Minibinder variants against a Chloroflexales DUF2267 protein

The target is a DUF2267 domain-containing protein from Chloroflexales, possibly a single domain of it. Its site is a largely helical surface, rich in nonpolar side chains interspersed with glutamines and charged residues.

Target sequence: MSSGKTLVELIREKTGVSAEQAQQVVDVVTGFLKEKLPEPIAAQVDQVLKGDISALADQIDAAKTMLGSLFGGKKDE

The binder has 73 residues and meets the site with two helices.

Starting sequence: SRAARIERITEAILEINRDPKTLFLLMYRRYLRRHRPGLSEAEIDARVAAAARELRDAEADYARRLRRVLASN

Computed backbone of the complex, before any changes:
């Protein structure tokens, strides 16, 4: 169920830090991803992570399954 | 202690960030399939794995930056 949860809110929920520190952490996280990911993906980091991340849960689970084949040796999926 | 708290919080943030990293690597794979149709699946997998390695290799620096933020007021 979508509740409008953001990455800032998730960090506060899991760690108990202040809203200000959570925002600073998100800035580090997004900056790191933008520095290390290929440009076409780096350009999308803010858009994807500033929105409702709870709506991405199924996509994240699917991504973990698909990318596991890259580390586990399976060719497809 | 304050130092122990910062370490626990840093570890929690690294765990939280595993899911976004995975999502962006999947997005990269889909991007390559869509925009680079001449690449074989093996070539696409190699490029995604290289991106995954870059993120993994940079994790210590990333964790240090998180600790710095968490230690500041």
């Amino acid at each position: 169920m979508s509740s409008g949860k953001t990455l800032v809110e998730l960090i506060r929920e899991k760690t108990g830090v202040s809203a200000e520190q959570a925002q600073q952490v998100v800035d580090v996280v997004t900056g790191f991803l933008k520095e290390k990911l290929p440009e076409p993906i780096a350009a999308q980091v803010d858009q994807v992570l500033k929105g409702d991340i709870s709506a991405l849960a199924d996509q994240i689970d699917a991504a973990k399954t698909m990318l596991g084949s890259l580390f586990g040796g399976k060719k497809d999926e | 202690s304050r130092a122990a708290r910062i370490e626990r919080i840093t570890e929690a943030i690294l765990e939280i960030n595993r899911d976004p990293k995975t999502l962006f690597l999947l997005m990269y794979r889909r991007y390559l399939r869509r925009h680079r149709p001449g690449l074989s699946e093996a070539e696409i997998d190699a490029r995604v794995a290289a991106a995954a390695r870059e993120l993994r290799d940079a994790e210590a620096d990333y964790a240090r930056r998180l600790r710095r933020v968490l230690a500041s007021n």

All structures and binding effects described here are computed, and none has been measured.

1. Y62I raises computed binding and becomes the parent sequence. On binder helix 2, Tyr62 lies against target Val28, Val29 and Phe32. Isoleucine keeps only Phe32 in this model, but binder Leu55, Arg65 and Leu66 gain target Leu37, Val28 and Val25, respectively. A wholly nonpolar residue may let the helix settle better on this greasy patch.

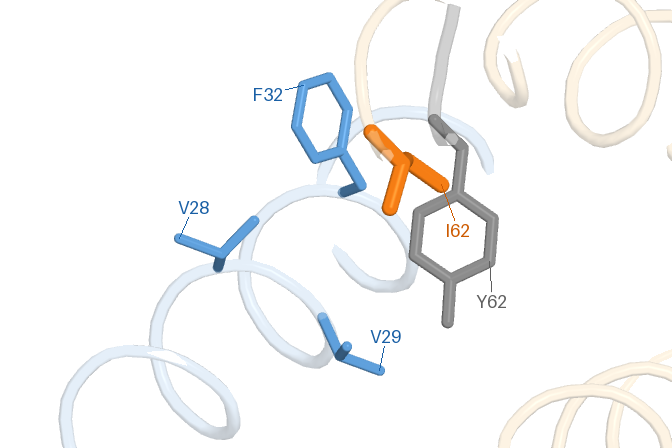
Y62I beside target Val28, Val29 and Phe32, with the old side chain gray, the new one orange and target residues blue. Only one of the repeated predictions is pictured each time, with dashes for its possible hydrogen bonds; the text goes by what most predictions agree on, which may be fewer bonds.

2. The L23I mutant is predicted to bind worse and is set aside. This helix 1 position keeps target Ile60 but trades Leu56 for Gln59. Branching nearer the backbone probably puts the nonpolar Leu56 out of reach.

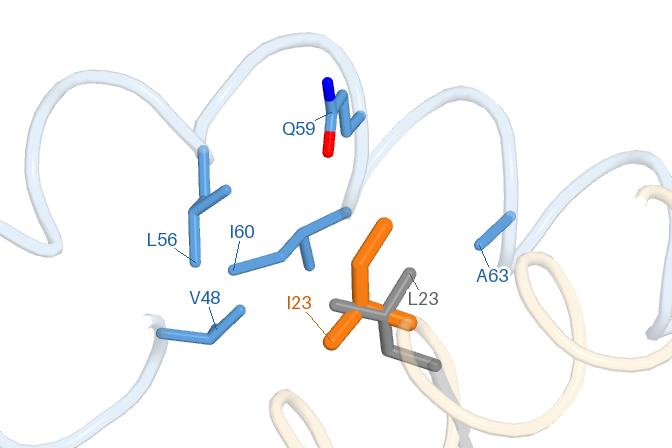
L23I with target Leu56, Gln59 and Ile60.

3. With N17D, computed binding goes down sharply, and the parent sequence stays. Binder Asn17 rests on target Val29, whereas the aspartate cannot be placed reliably. A short, charged side chain may be costly to bury here, though there are no new contacts to confirm this.

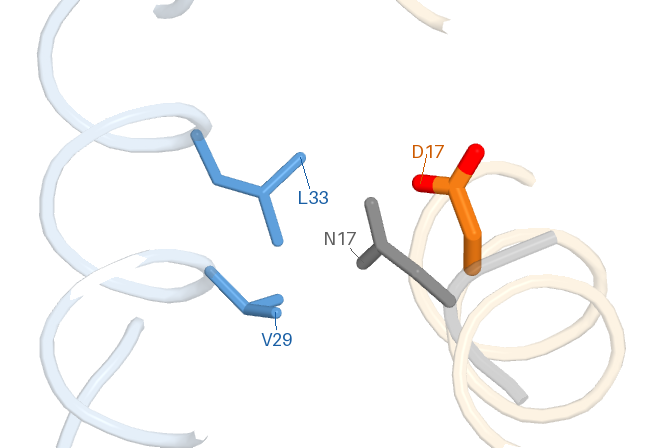
N17D near target Val29 and Leu33.

4. L23Y/F24Y/V69L is a far poorer predicted binder and is dropped. Binder Tyr23 adds target Val48 and a hydrogen bond to Gln59, while Tyr24 loses target Leu49. Binder Leu69 gains target Val25, but the backbone hydrogen bonds from positions 69 and 70 to target Gln21 disappear. Neighbouring tyrosines may crowd a nonpolar surface, although this mutant cannot apportion the blame.

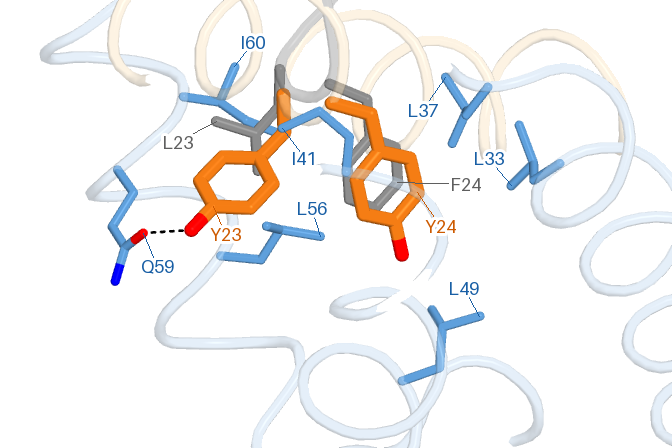
F24Y and L23Y among target Leu33, Leu49, Leu56, Gln59 and Ile60.

5. With P20L, the modelled interface improves, and the swap is carried forward. Binder Pro20 touches target Leu49 and Leu56, while leucine touches Leu33 and Leu49. Binder Asp45 and Ala49 also pick up target Leu70 and Phe71. Leucine plausibly fills this hydrophobic space better, and it restores the backbone NH that proline denies a helix.

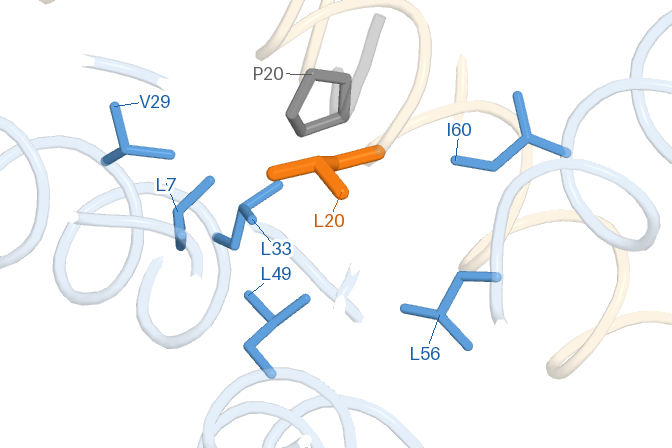
P20L with target Leu7, Leu33, Leu49 and Leu56.

6. I62F leaves computed binding about level, so isoleucine stays. The ring adds target Val28 to the Val29 and Phe32 that binder Ile62 now contacts, while binder Leu66 loses target Val25. Since a ring is tolerated, the original tyrosine's drawback may be its hydroxyl.

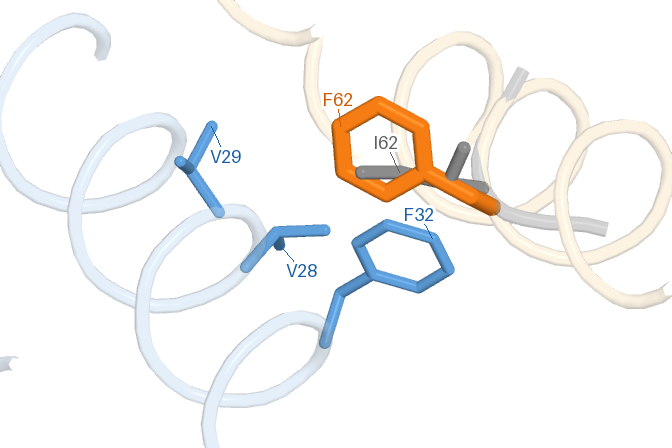
I62F against target Val28, Val29 and Phe32.

7. The N17L mutant is predicted to bind much like the parent sequence and is not kept. Binder Asn17 only grazes target Val29 and Leu33, whereas leucine sits against Phe32 and Leu33. Contacts lost elsewhere, with target Leu37, Leu70 and Phe71, may offset that gain.

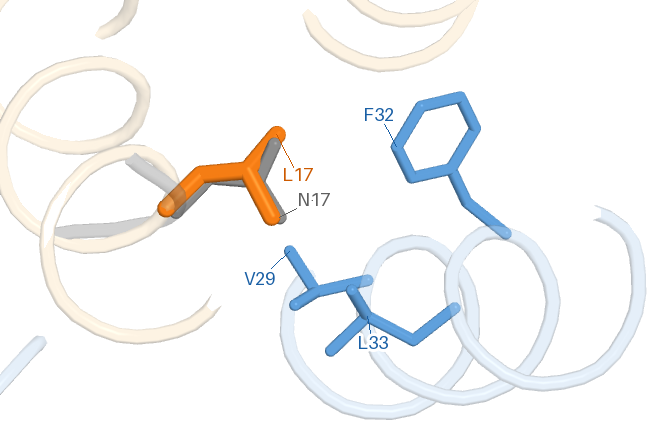
N17L beside target Val29, Phe32 and Leu33.

8. L26G/M27R is a better predicted binder and becomes the parent sequence. Binder Gly26 gives up most of leucine's contact with target Ala63 and Met66. Where binder Met27 leans on target Gln44 and Val48, arginine hydrogen-bonds to Gln44 and Gln59. A long hydrogen-bond donor suits these amides and may outweigh the lost packing, but neither swap is tested alone.

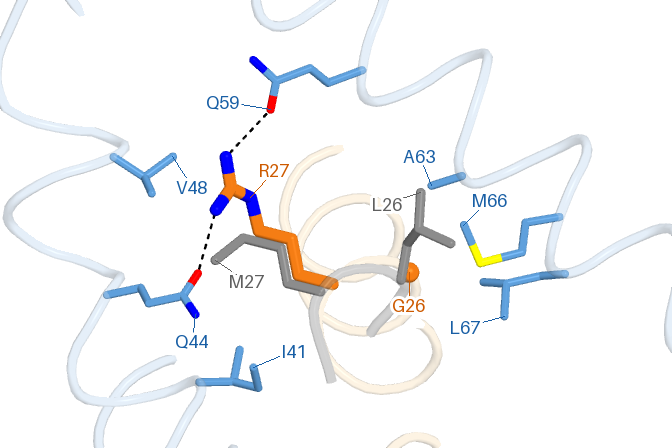
M27R and L26G with target Gln44, Gln59, Ala63 and Met66.

9. With F24W, the modelled interface deteriorates greatly, so phenylalanine stays. Binder Phe24 nestles among target Leu33, Leu37, Ile41, Val45, Val48 and Leu49. Tryptophan gains Gln44 but loses Leu49, and binder Ala51 and Leu55 lose target Pro38 and Leu37. The larger ring probably overfills the pocket.

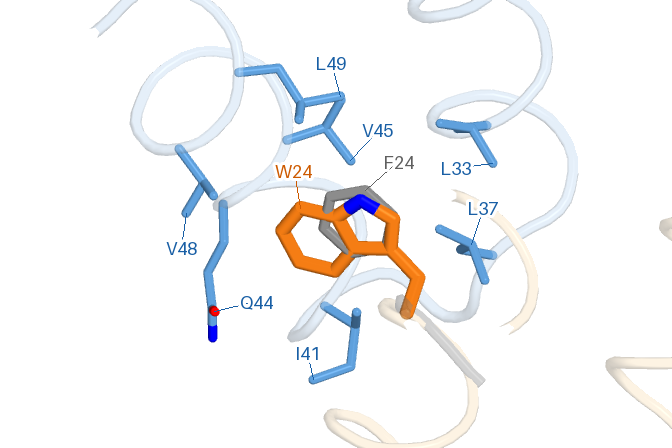
F24W among target Leu33, Leu37, Ile41, Gln44 and Leu49.

10. Computed binding goes down for I13V/E54D/L70Y, which is discarded. Binder Val13 keeps target Val25 but loses Thr15, and position 54 only brushes target Lys36 with either acid. Binder Tyr70 loses the backbone hydrogen bond to target Gln21 and makes little contact. Either loss could contribute, but the swaps are not separated here.

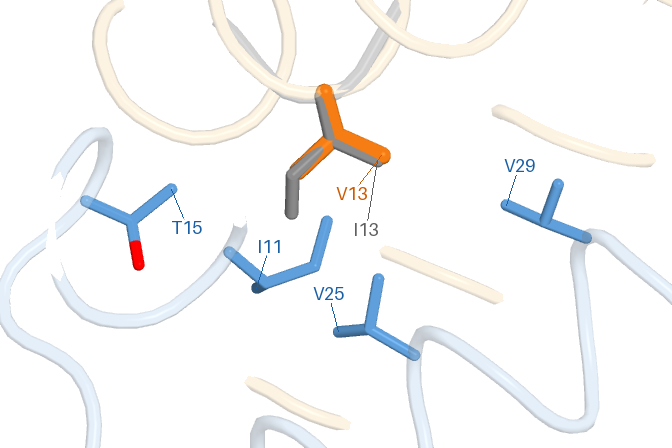
I13V near target Ile11, Thr15, Val25 and Val29.

11. N73Q makes no clear difference to predicted binding and is left behind. In the binder's terminal loop, glutamine reaches target Gln21, which asparagine only skims. A contact at a probably mobile chain end may be worth little.

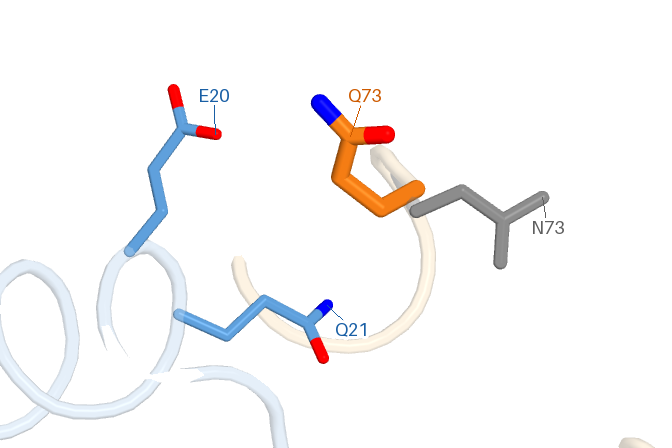
N73Q beside target Glu20 and Gln21.

12. The I9R/K21A/R29Y mutant is predicted to bind better, and all its swaps enter the parent sequence. Binder Arg9 retains isoleucine's contacts with target Thr15 and Val17 and adds a hydrogen bond to the Thr15 backbone. Binder Ala21 gives up lysine's contact with target Phe32, and Tyr29 replaces arginine against target Met66. The new bond may help, as may removing charges from nonpolar neighbours, but no swap is isolated.

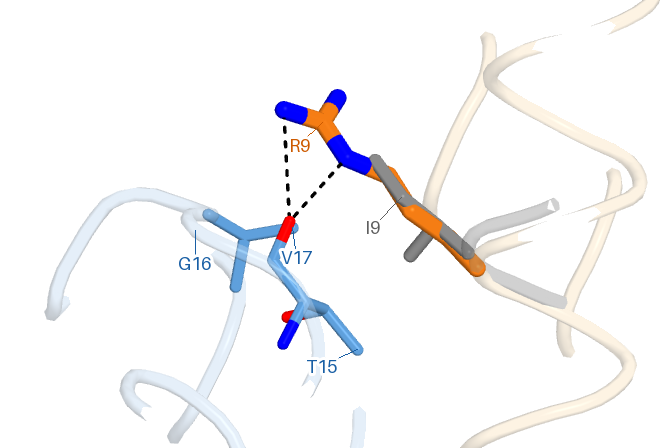
I9R with target Thr15, Gly16 and Val17.

13. With N17E, computed binding holds steady, and asparagine is retained. Glutamate keeps this position's current contact with target Phe32 and adds Val29. Charge alone therefore seems not to explain the aspartate result. The longer chain may carry its carboxylate clear of the interface, though the parent sequence has also changed since then.

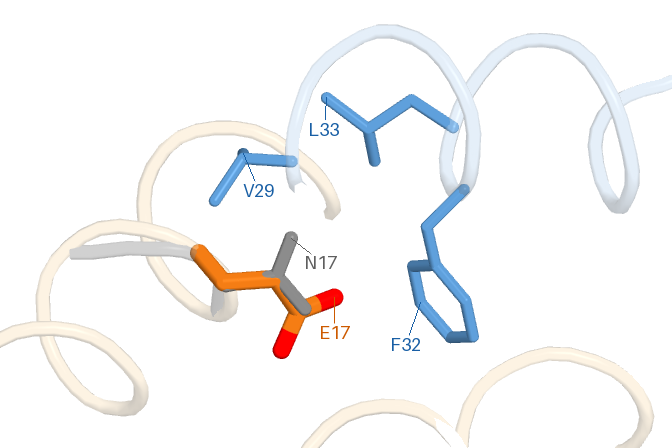
N17E near target Val29, Phe32 and Leu33.

14. Y28F gives a comparable predicted binder and is not adopted. Either ring lies on target Pro38 and Ile41, suggesting that the hydroxyl adds little.

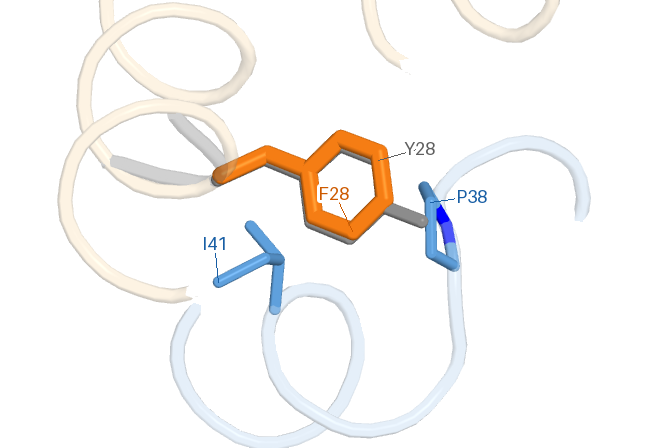
Y28F against target Pro38 and Ile41.

15. F24Y on its own is a poorer predicted binder and is rejected. Tyrosine touches the same target residues as phenylalanine, including Leu49, so the contacts do not explain the decline. Burying a hydroxyl in a nonpolar pocket is a plausible cost.

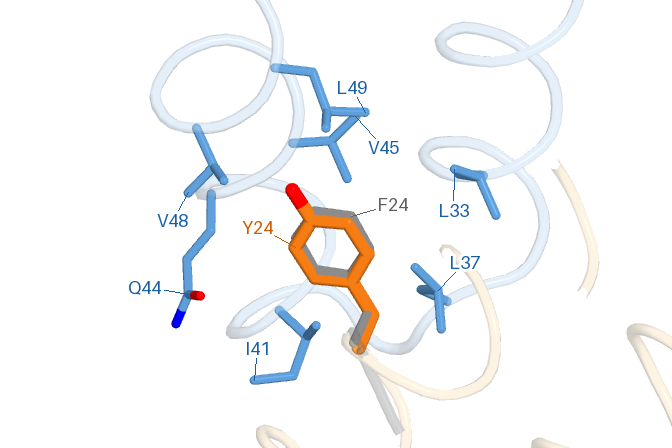
F24Y among target Leu33, Leu37, Ile41, Val45 and Leu49.

16. Under R9S/I62M, the modelled interface is about as good as before, and the parent sequence stands. Binder Ser9 still touches target Thr15 but loses the hydrogen bond and Val17. Binder Met62 covers target Val28, Val29 and Phe32, as isoleucine does here. Binder Arg65 loses its salt bridge to target Glu35, while new contacts with target Leu67 and Leu70 may compensate.

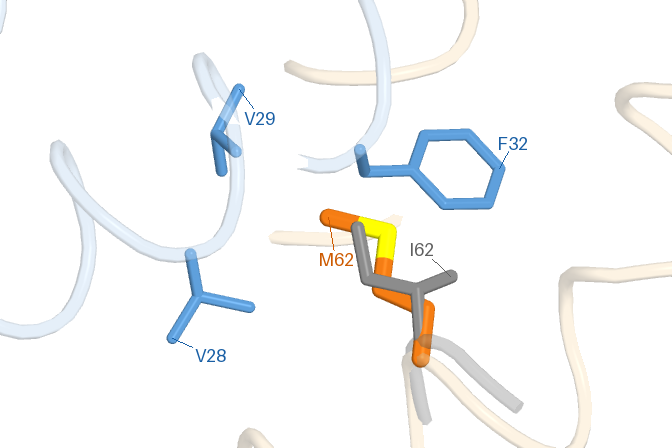
I62M beside target Val28, Val29 and Phe32.

17. R9E/R56E leaves computed binding essentially unchanged and is not carried forward. Binder Glu9 lies on target Thr15 and Val17 without the hydrogen bond, and position 56 loses only a marginal contact with target Phe71. Neither position appears to need a positive charge.

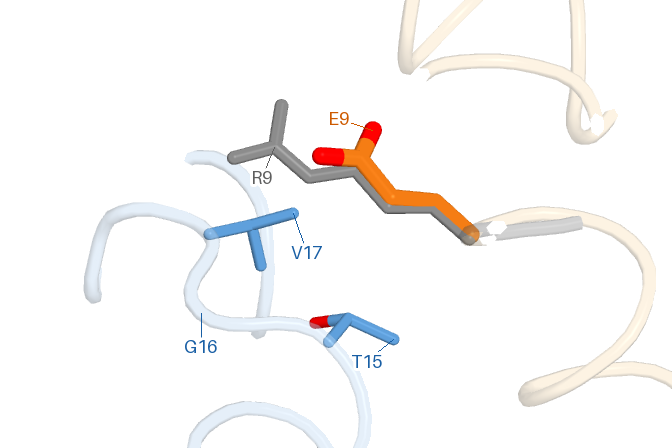
R9E with target Thr15, Gly16 and Val17.

18. I13V alone is predicted to bind about as well as the parent sequence, which remains in place. Valine again loses target Thr15 and keeps Val25. This points toward the other swaps, or their combination with it, in mutant 10, although the background differs.

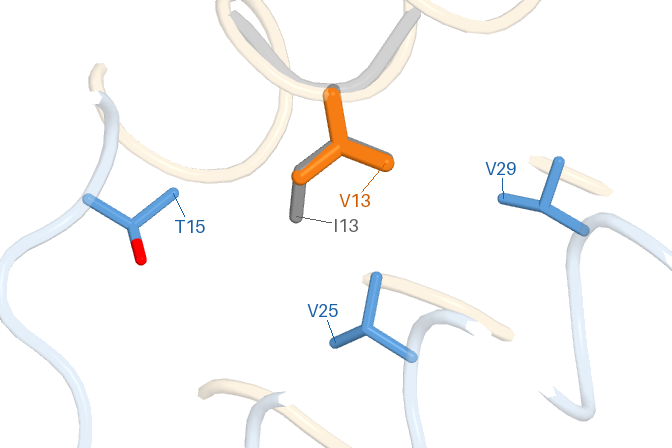
I13V beside target Thr15, Val25 and Val29.

The best design overall is mutant 12, which carries I9R/P20L/K21A/L26G/M27R/R29Y/Y62I. It is predicted to bind far better than the start, and its interface is modelled with confidence.

Final sequence: SRAARIERRTEAILEINRDLATLFLGRYYRYLRRHRPGLSEAEIDARVAAAARELRDAEADIARRLRRVLASN

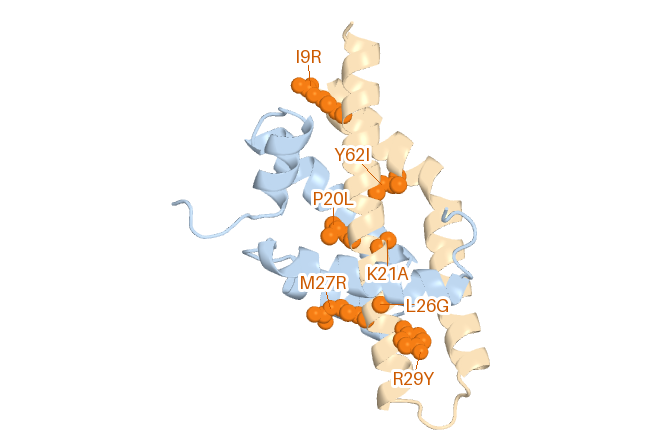
The whole final complex, with the target pale blue, the binder pale orange and side chains that differ from the start as orange spheres.

Against this target, the predictions favor a closely fitted hydrophobic core. On binder helix 1, that means Phe24 in the pocket running from target Leu33 to Leu49, Leu20 against target Leu7, Leu33 and Leu49, and Leu23 against target Leu56 and Ile60. On helix 2, position 62 suits a nonpolar side chain facing target Val28, Val29 and Phe32, with isoleucine, phenylalanine and apparently methionine all serving.

Around that core, they favor binder Arg27, hydrogen-bonded to target Gln44, together with binder Gly26, and likewise binder Arg9, Ala21 and Tyr29 as a group. Position 9 itself appears permissive, and positions 13, 28 and 73 accept conservative swaps. The binder residues to avoid, by these predictions, are tryptophan or tyrosine at 24, tyrosine at 62, proline at 20, isoleucine at 23 and aspartate at 17.